Target, a DUF1127 domain-containing protein from Methylocystaceae: MLCTTRTPRRRVRQVSTLDAMTESLRGLRARQDCVTEDDLKREGFTSAELAAHGEEARARVRRLEHAQAH

Starting nanobody, numbered sequentially along its chain: QVQLVESGGGLVQAGGSLRLSCAASGFTSDFRVMHWYRQAPGKEREWVAAIRWAIDSTHYADSVKGRFTISRDNAKNTVYLQMNSLKPEDTAVYYCNVREYYSTGSVGDYWGQGTQVTVSS

The two are predicted to dock like this:
Amino acid sequence: MLCTTRTPRRRVRQVSTLDAMTESLRGLRARQDCVTEDDLKREGFTSAELAAHGEEARARVRRLEHAQAH
Amino acid sequence: QVQLVESGGGLVQAGGSLRLSCAASGFTSDFRVMHWYRQAPGKEREWVAAIRWAIDSTHYADSVKGRFTISRDNAKNTVYLQMNSLKPEDTAVYYCNVREYYSTGSVGDYWGQGTQVTVSS
Repeated sequence: MLCTTRTPRRRVRQVSTLDAMTESLRGLRARQDCVTEDDLKREGFTSAELAAHGEEARARVRRLEHAQAH
Repeated sequence: QVQLVESGGGLVQAGGSLRLSCAASGFTSDFRVMHWYRQAPGKEREWVAAIRWAIDSTHYADSVKGRFTISRDNAKNTVYLQMNSLKPEDTAVYYCNVREYYSTGSVGDYWGQGTQVTVSS
């Protein structure tokens, strides 16, 4: 007899800066060929966040675009 | 549901000041960015300023730097745009916008109705 008194609570995922930056960059890339640091600052990212996450966010978008091209 | 209501627009002489307010409600994410945009008759909508809600980070269009200040009041869920040294070319309908990032990877994009600012020479 299976008896479950409650399902463990799923941990609520916080929105990470890297995930938000990646999504913002994807949206901008769909509309323009070049996305500058200033473009991302307009989307609300600080210079510190861009320094910490910008390279990885761009790498993620490049991988997604490369996968779609194949 | 996110709702945004702008107020504070009006007629002002060049060199004057005005403060716009954007009262907000219905947020479901703590990663959100509030914006002001403006649209003059016959022109495309133009970005003016942004504030990152959680960390109070601000950024401005070159045309308004040093004259406009975006700020927030967390207790009132309200964003402000303090506009100083107004010029006739600042005449436009000003819109409040929020972009809200969700853990699902989606983005909410919400707009207010706009408030008219008219700067006479």

All structures and binding effects here are computed predictions that only experiments could confirm.

## Candidate 1

Q: The binder's H59 (CDR2) hydrogen-bonds to target D38 and rests on K41 and R42. Its I55 grazes target T46 and E49, and its Y102 (CDR3) grazes V15. What follows from I to V at position 55, H to M at 59 and Y to N at 102?

A: The combination is predicted to be harmful, and no reliable pose emerges. Methionine cannot replace histidine's hydrogen bond, which may contribute.

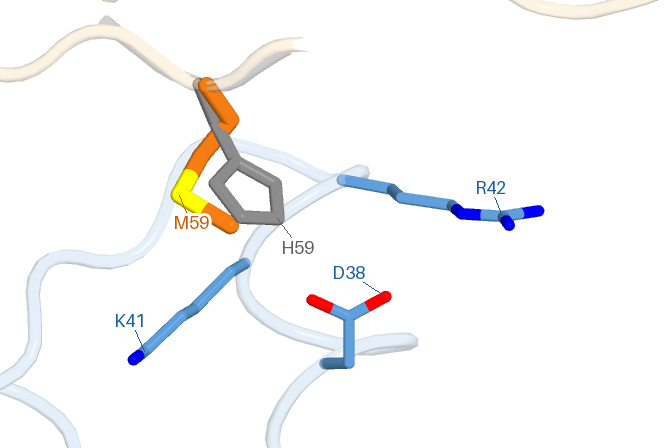
H to M at 59 on the earlier pose, with the old side chain gray, the new one orange and target D38, K41 and R42 blue. Dashes in these pictures mark polar contacts in a single prediction; some don't hold up in repeat predictions, and the text doesn't count them.

## Candidate 2

Q: The binder's R52 (CDR2) forms a salt bridge with target E49 and hydrogen-bonds to the G44 backbone, while Y102 brushes V15. What about R to H at position 52 with Y to F at 102?

A: This pair is predicted to be harmless but no improvement, so it is set aside. The binder shifts, bringing H52 against target A20 and F102 near E23. Fresh contacts, including binder F31 against target D19 and E23, may offset the lost bonds.

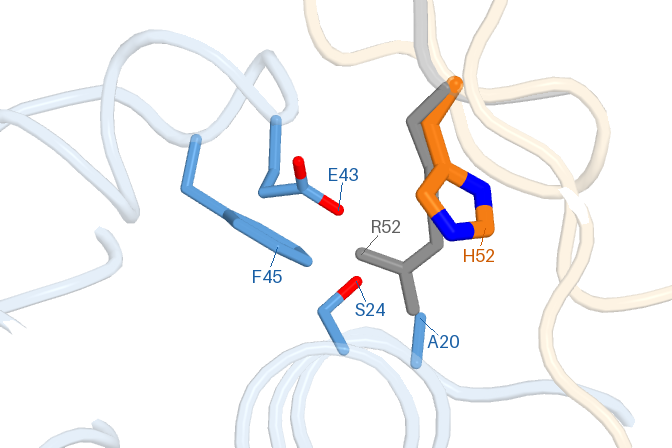
R to H at 52 on the new pose, with target A20, S24, E43 and F45.

## Candidate 3

Q: The binder's H35 (CDR1) bonds to the backbone of target R42, H59 bonds to D38, and S103 skims R13 and V15. How do H to W at position 35, H to D at 59 and S to D at 103 fare?

A: They are predicted to be harmful, leaving the pose uncertain. Aspartate at 59 could repel target D38, and tryptophan could crowd R42.

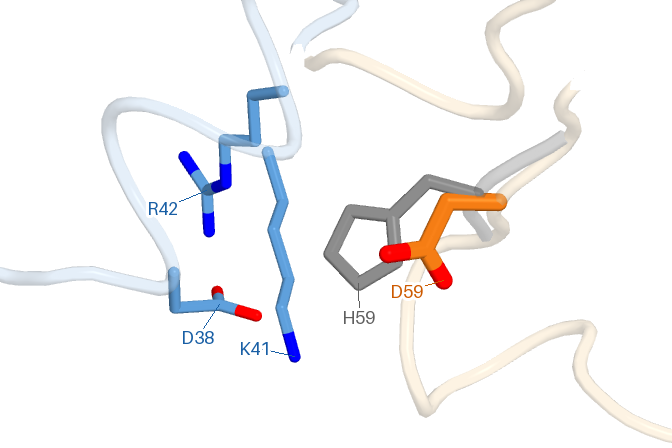
H to D at 59 on the earlier pose, with target D38, K41 and R42.

## Candidate 4

Q: The binder's F31 (CDR1) lies against target V15, T17, A20 and F45. In CDR3, R99 pairs with target E43 and G105 hardly reaches E23. What comes of F to W at position 31, R to K at 99 and G to Y at 105?

A: The trio is predicted to be helpful and becomes the best design so far. W31 keeps its neighbors and adds a hydrogen bond to target T17, while K99 preserves the salt bridge. Y105 meets target D19, T22 and E23 and bonds to R26 and R60. The larger rings plausibly cover more surface, outweighing the loss of binder H35's bond.

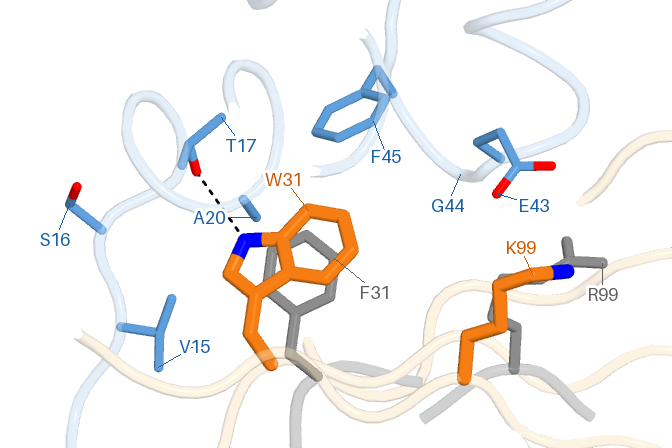
F to W at 31 and R to K at 99, with target V15, T17, A20, E43 and F45.

## Candidate 5

Q: The binder's K99 holds the salt bridge to target E43, and Y102 only brushes V15. What happens with K to W at position 99 and Y to W at 102?

A: The pair is predicted to be very harmful, with no dependable pose. A bulky, neutral ring cannot complement E43's negative charge, a likely cost, although the second tryptophan may also interfere.

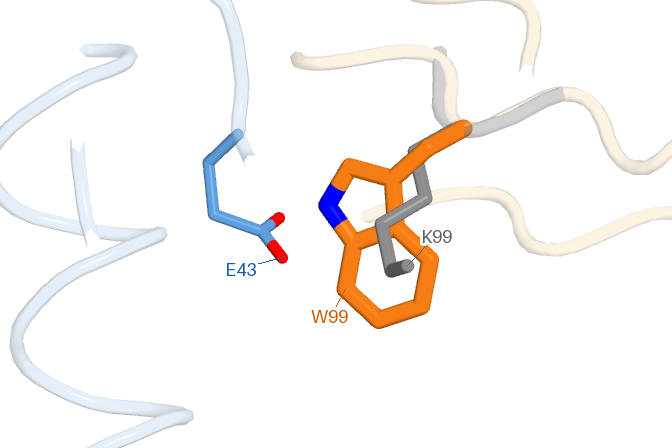
K to W at 99 on the earlier pose, with target E43.

## Candidate 6

Q: The binder's D30 (CDR1) sits loosely along target V12 to V15, and A50 (CDR2) scarcely meets R42. What do D to N at position 30 and A to V at 50 do?

A: Both are carried forward, since the pair is predicted to be helpful. N30 hydrogen-bonds to target Q14 and to the backbone at R13 and V15, while V50 presses against R42. Asparagine can donate hydrogen bonds where aspartate only accepts, which may suit this loop, and valine probably fills a gap.

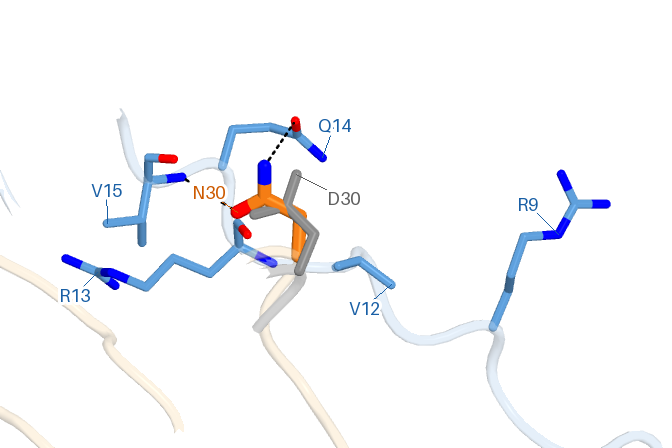
D to N at 30, with target R9, V12, R13, Q14 and V15.

## Candidate 7

Q: The binder's S29 (CDR1) lightly touches target V12, R13 and V15, as I55 does T46 and E49. What is the effect of S to G at position 29 and I to L at 55?

A: The changes are predicted to be harmless, without benefit, and are not kept. G29 loses steady contact and L55 stays peripheral. Binder T28 and Y101 lose bonds to target R13 and S24, so the contacts do not fully explain the tolerance.

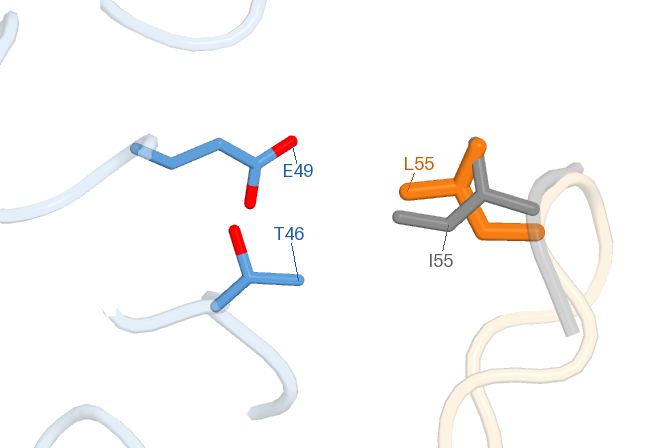
I to L at 55, with target T46 and E49.

## Candidate 8

Q: The binder's H59 bonds to target D38, Y102 now leans on R13, and Y105 on L64. How does it respond to H to E at position 59, Y to D at 102 and Y to K at 105?

A: This set is predicted to be severely harmful, and no trustworthy pose is found. Glutamate may repel D38, while both other changes remove rings that lay against the target.

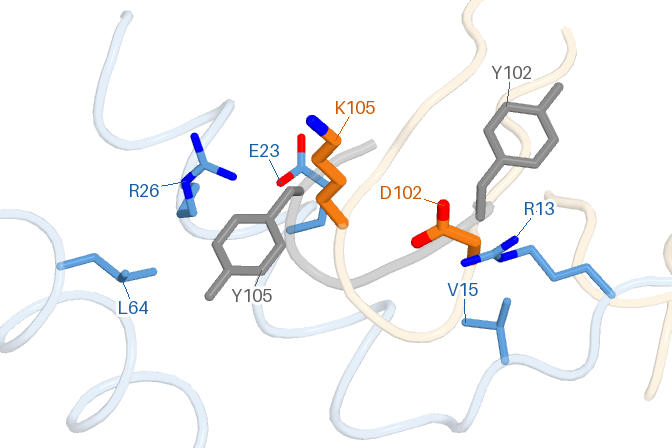
Y to K at 105 and Y to D at 102 on the earlier pose, with target R13, V15, E23, R26 and L64.

## Candidate 9

Q: The binder's W31 covers target V15, T17, A20 and F45, and K99 pairs with E43 near the target's positive R31. Binder T104 (CDR3) contacts target D19, T22 and R26. What results from W to F at position 31, K to R at 99 and T to G at 104?

A: Together they are predicted to be very harmful. The pose shifts: F31 leaves target T17 and F45, G104 only grazes R26, and binder T28 and N30 lose their bonds to R13. R99 keeps the salt bridge, so the smaller side chains are likelier causes.

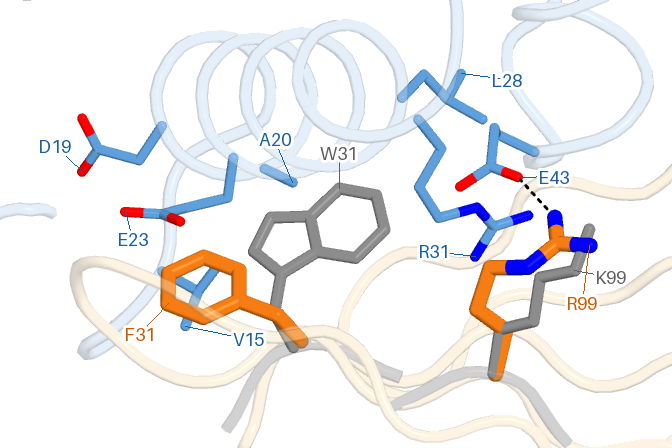
W to F at 31 and K to R at 99 on the new pose, with target V15, A20, E23, R31 and E43.

## Candidate 10

Q: The binder's V50 rests on target R42, and S103 skims V15, D19 and E23. What about V to T at position 50 and S to Q at 103?

A: The pair is predicted to be harmful. T50 adds a bond to the backbone of target R42 and Q103 reaches R13, while binder T104 loses D19. These contacts leave the decline unexplained, though burying polar groups can cost more than their bonds repay.

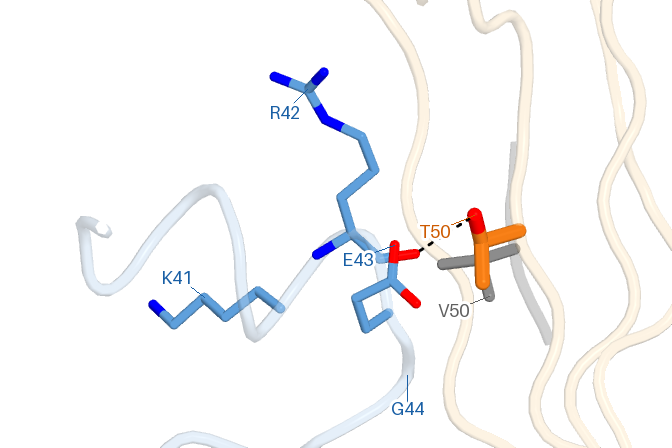
V to T at 50, with target K41, R42, E43 and G44.

## Candidate 11

Q: The binder's H59 bonds to target D38 beside K41 and R42, and S103 makes only glancing contacts. What follows from H to Y at position 59 and S to A at 103?

A: This candidate is predicted to be helpful and becomes the best design so far. Y59 retains histidine's contacts and also lies against D38, while A103 just brushes target V15. Tyrosine probably suits this charged patch by combining a hydrogen-bond donor with a broad ring.

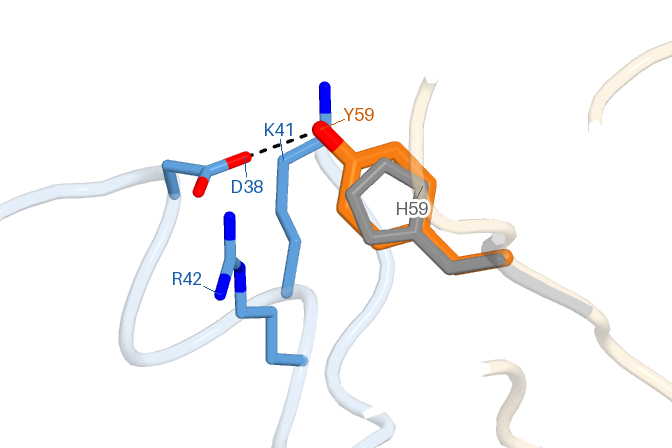
H to Y at 59, with target D38, K41 and R42.

## Candidate 12

Q: The binder's W31 sits against target V15, T17, A20 and F45, with I55 at the fringe near T46 and E49. How do W to F at position 31 and I to A at 55 fare?

A: They are predicted to be harmful. F31 meets the same residues with a smaller ring, and A55 loses steady contact. Reduced coverage may outweigh a new bond from binder S57 to target G44.

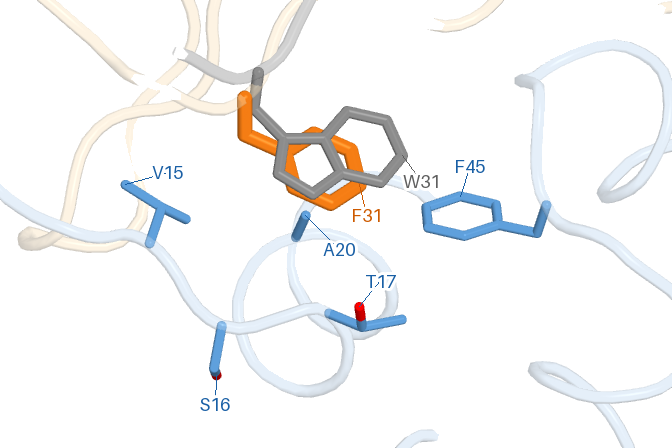
W to F at 31, with target V15, S16, T17, A20 and F45.

## Candidate 13

Q: The binder's R52 engages target G44 and E49, Y59 spans D38, K41 and R42, and S106 (CDR3) grazes E23. What comes of R to G at position 52, Y to H at 59 and S to N at 106?

A: The combination is predicted to be harmful. G52 hardly touches G44, H59 keeps only K41, and N106 stays marginal. Binder K99 also loses target E43, so this acidic region probably suffers from losing both salt bridges.

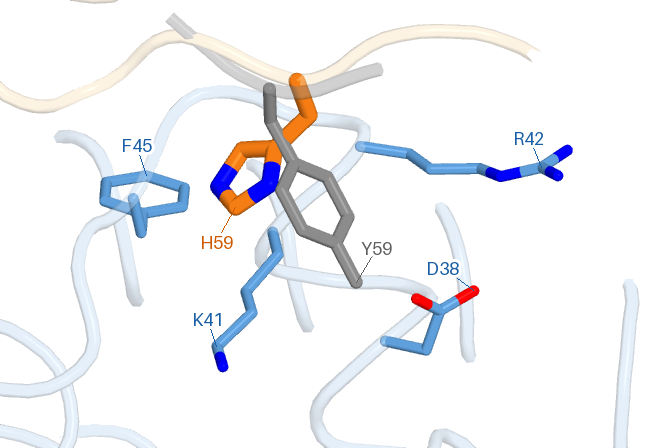
Y to H at 59, with target D38, K41, R42 and F45.

## Candidate 14

Q: The binder's N30 contacts target Q14 and V15, R52 engages G44 and E49, and Y101 (CDR3) rests on A20, E23 and S24. What happens with N to D at position 30, R to W at 52 and Y to F at 101?

A: These changes are predicted to be highly harmful, yielding no credible pose. Each removes hydrogen-bond donors, and tryptophan may fit poorly where the smaller histidine was tolerated, but no single cause is isolated.

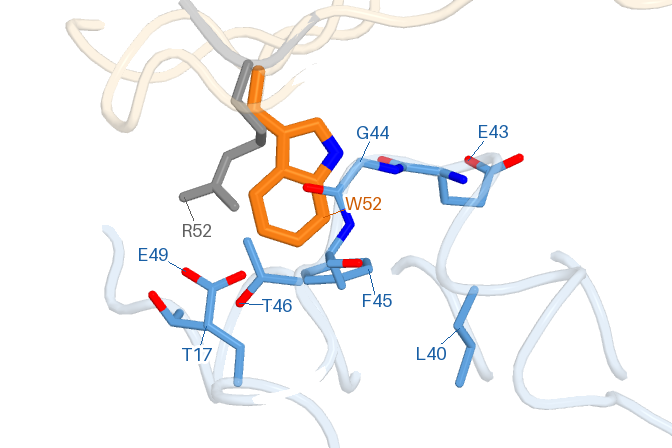
R to W at 52 on the earlier pose, with target E43, G44, F45, T46 and E49.

## Candidate 15

Q: The binder's W31 contacts target V15, T17, A20 and F45, while S106 brushes E23. What do W to Y at position 31 and S to N at 106 do?

A: The pair is predicted to be harmful. Y31 gains target S16 but loses F45, and N106 still only brushes E23. Tryptophan's double ring may span this patch best, though an effect from position 106 remains possible.

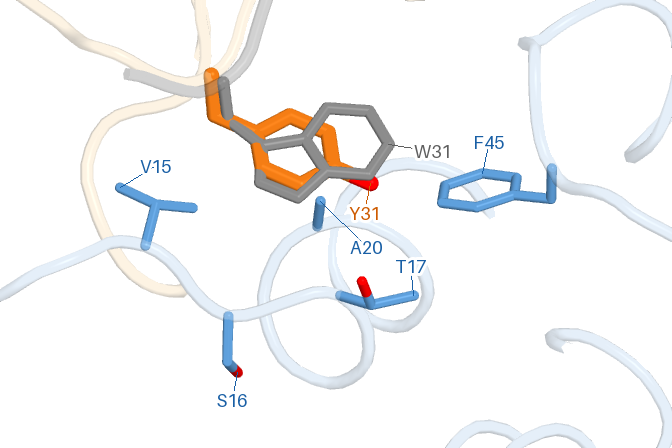
W to Y at 31, with target V15, S16, T17, A20 and F45.

## Candidate 16

Q: In the best design so far, neither R32 (CDR1) nor T104 touches the target steadily. What is the effect of R to Q at position 32 and T to V at 104?

A: Predicted to be helpful, both changes are kept. V104 settles against target D19 and T22, and binder S29 and W31 gain R13 and S16. Valine's nonpolar surface may fit this helix better than threonine's hydroxyl. Q32 makes no steady contact, so any contribution from it is probably indirect.

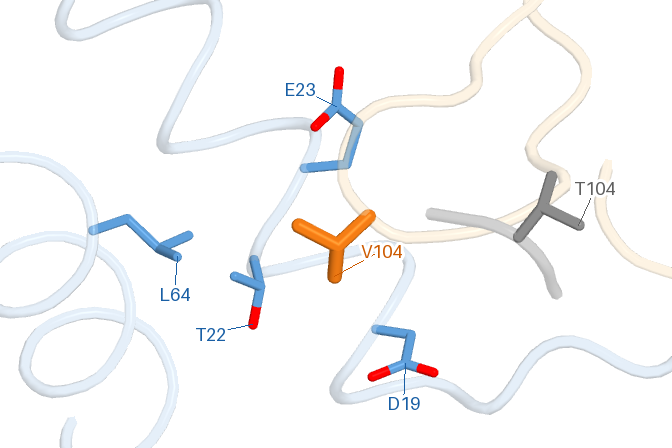
T to V at 104 on the new pose, with target D19, T22, E23 and L64.

## What this target wants

Candidate 16 is the best overall, with a confidently modelled interface and a large predicted improvement over the start: QVQLVESGGGLVQAGGSLRLSCAASGFTSNWQVMHWYRQAPGKEREWVAVIRWAIDSTYYADSVKGRFTISRDNAKNTVYLQMNSLKPEDTAVYYCNVKEYYAVYSVGDYWGQGTQVTVSS

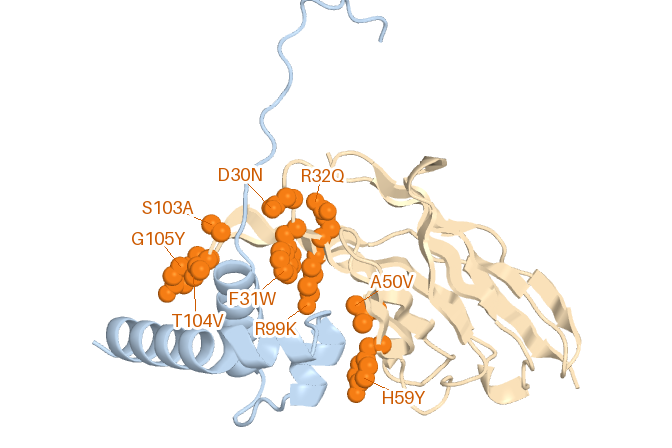
The final complex, with the target pale blue, the binder pale orange and side chains that differ from the start as orange spheres.

In CDR1, the predictions favor asparagine at 30, bonding along the target's R13 to V15 loop, and tryptophan at 31, reaching from V15 to F45. Around target D38, K41 and R42, they favor tyrosine at 59 and valine at 50 alongside the binder's framework W47.

Positive side chains at 99 and 52 complement target E43 and E49, although histidine at 52 is tolerated in a shifted pose. In CDR3, the favored design sets Y101 and V104 against the target helix from D19 to S24, Y102 against R13, and Y105 against R26 and L64.

The predictions argue against acids at 59, smaller rings at 31, tryptophan at 52 or 99, and nonaromatic residues at 102. Because every candidate combines changes, these single-position preferences remain inferences.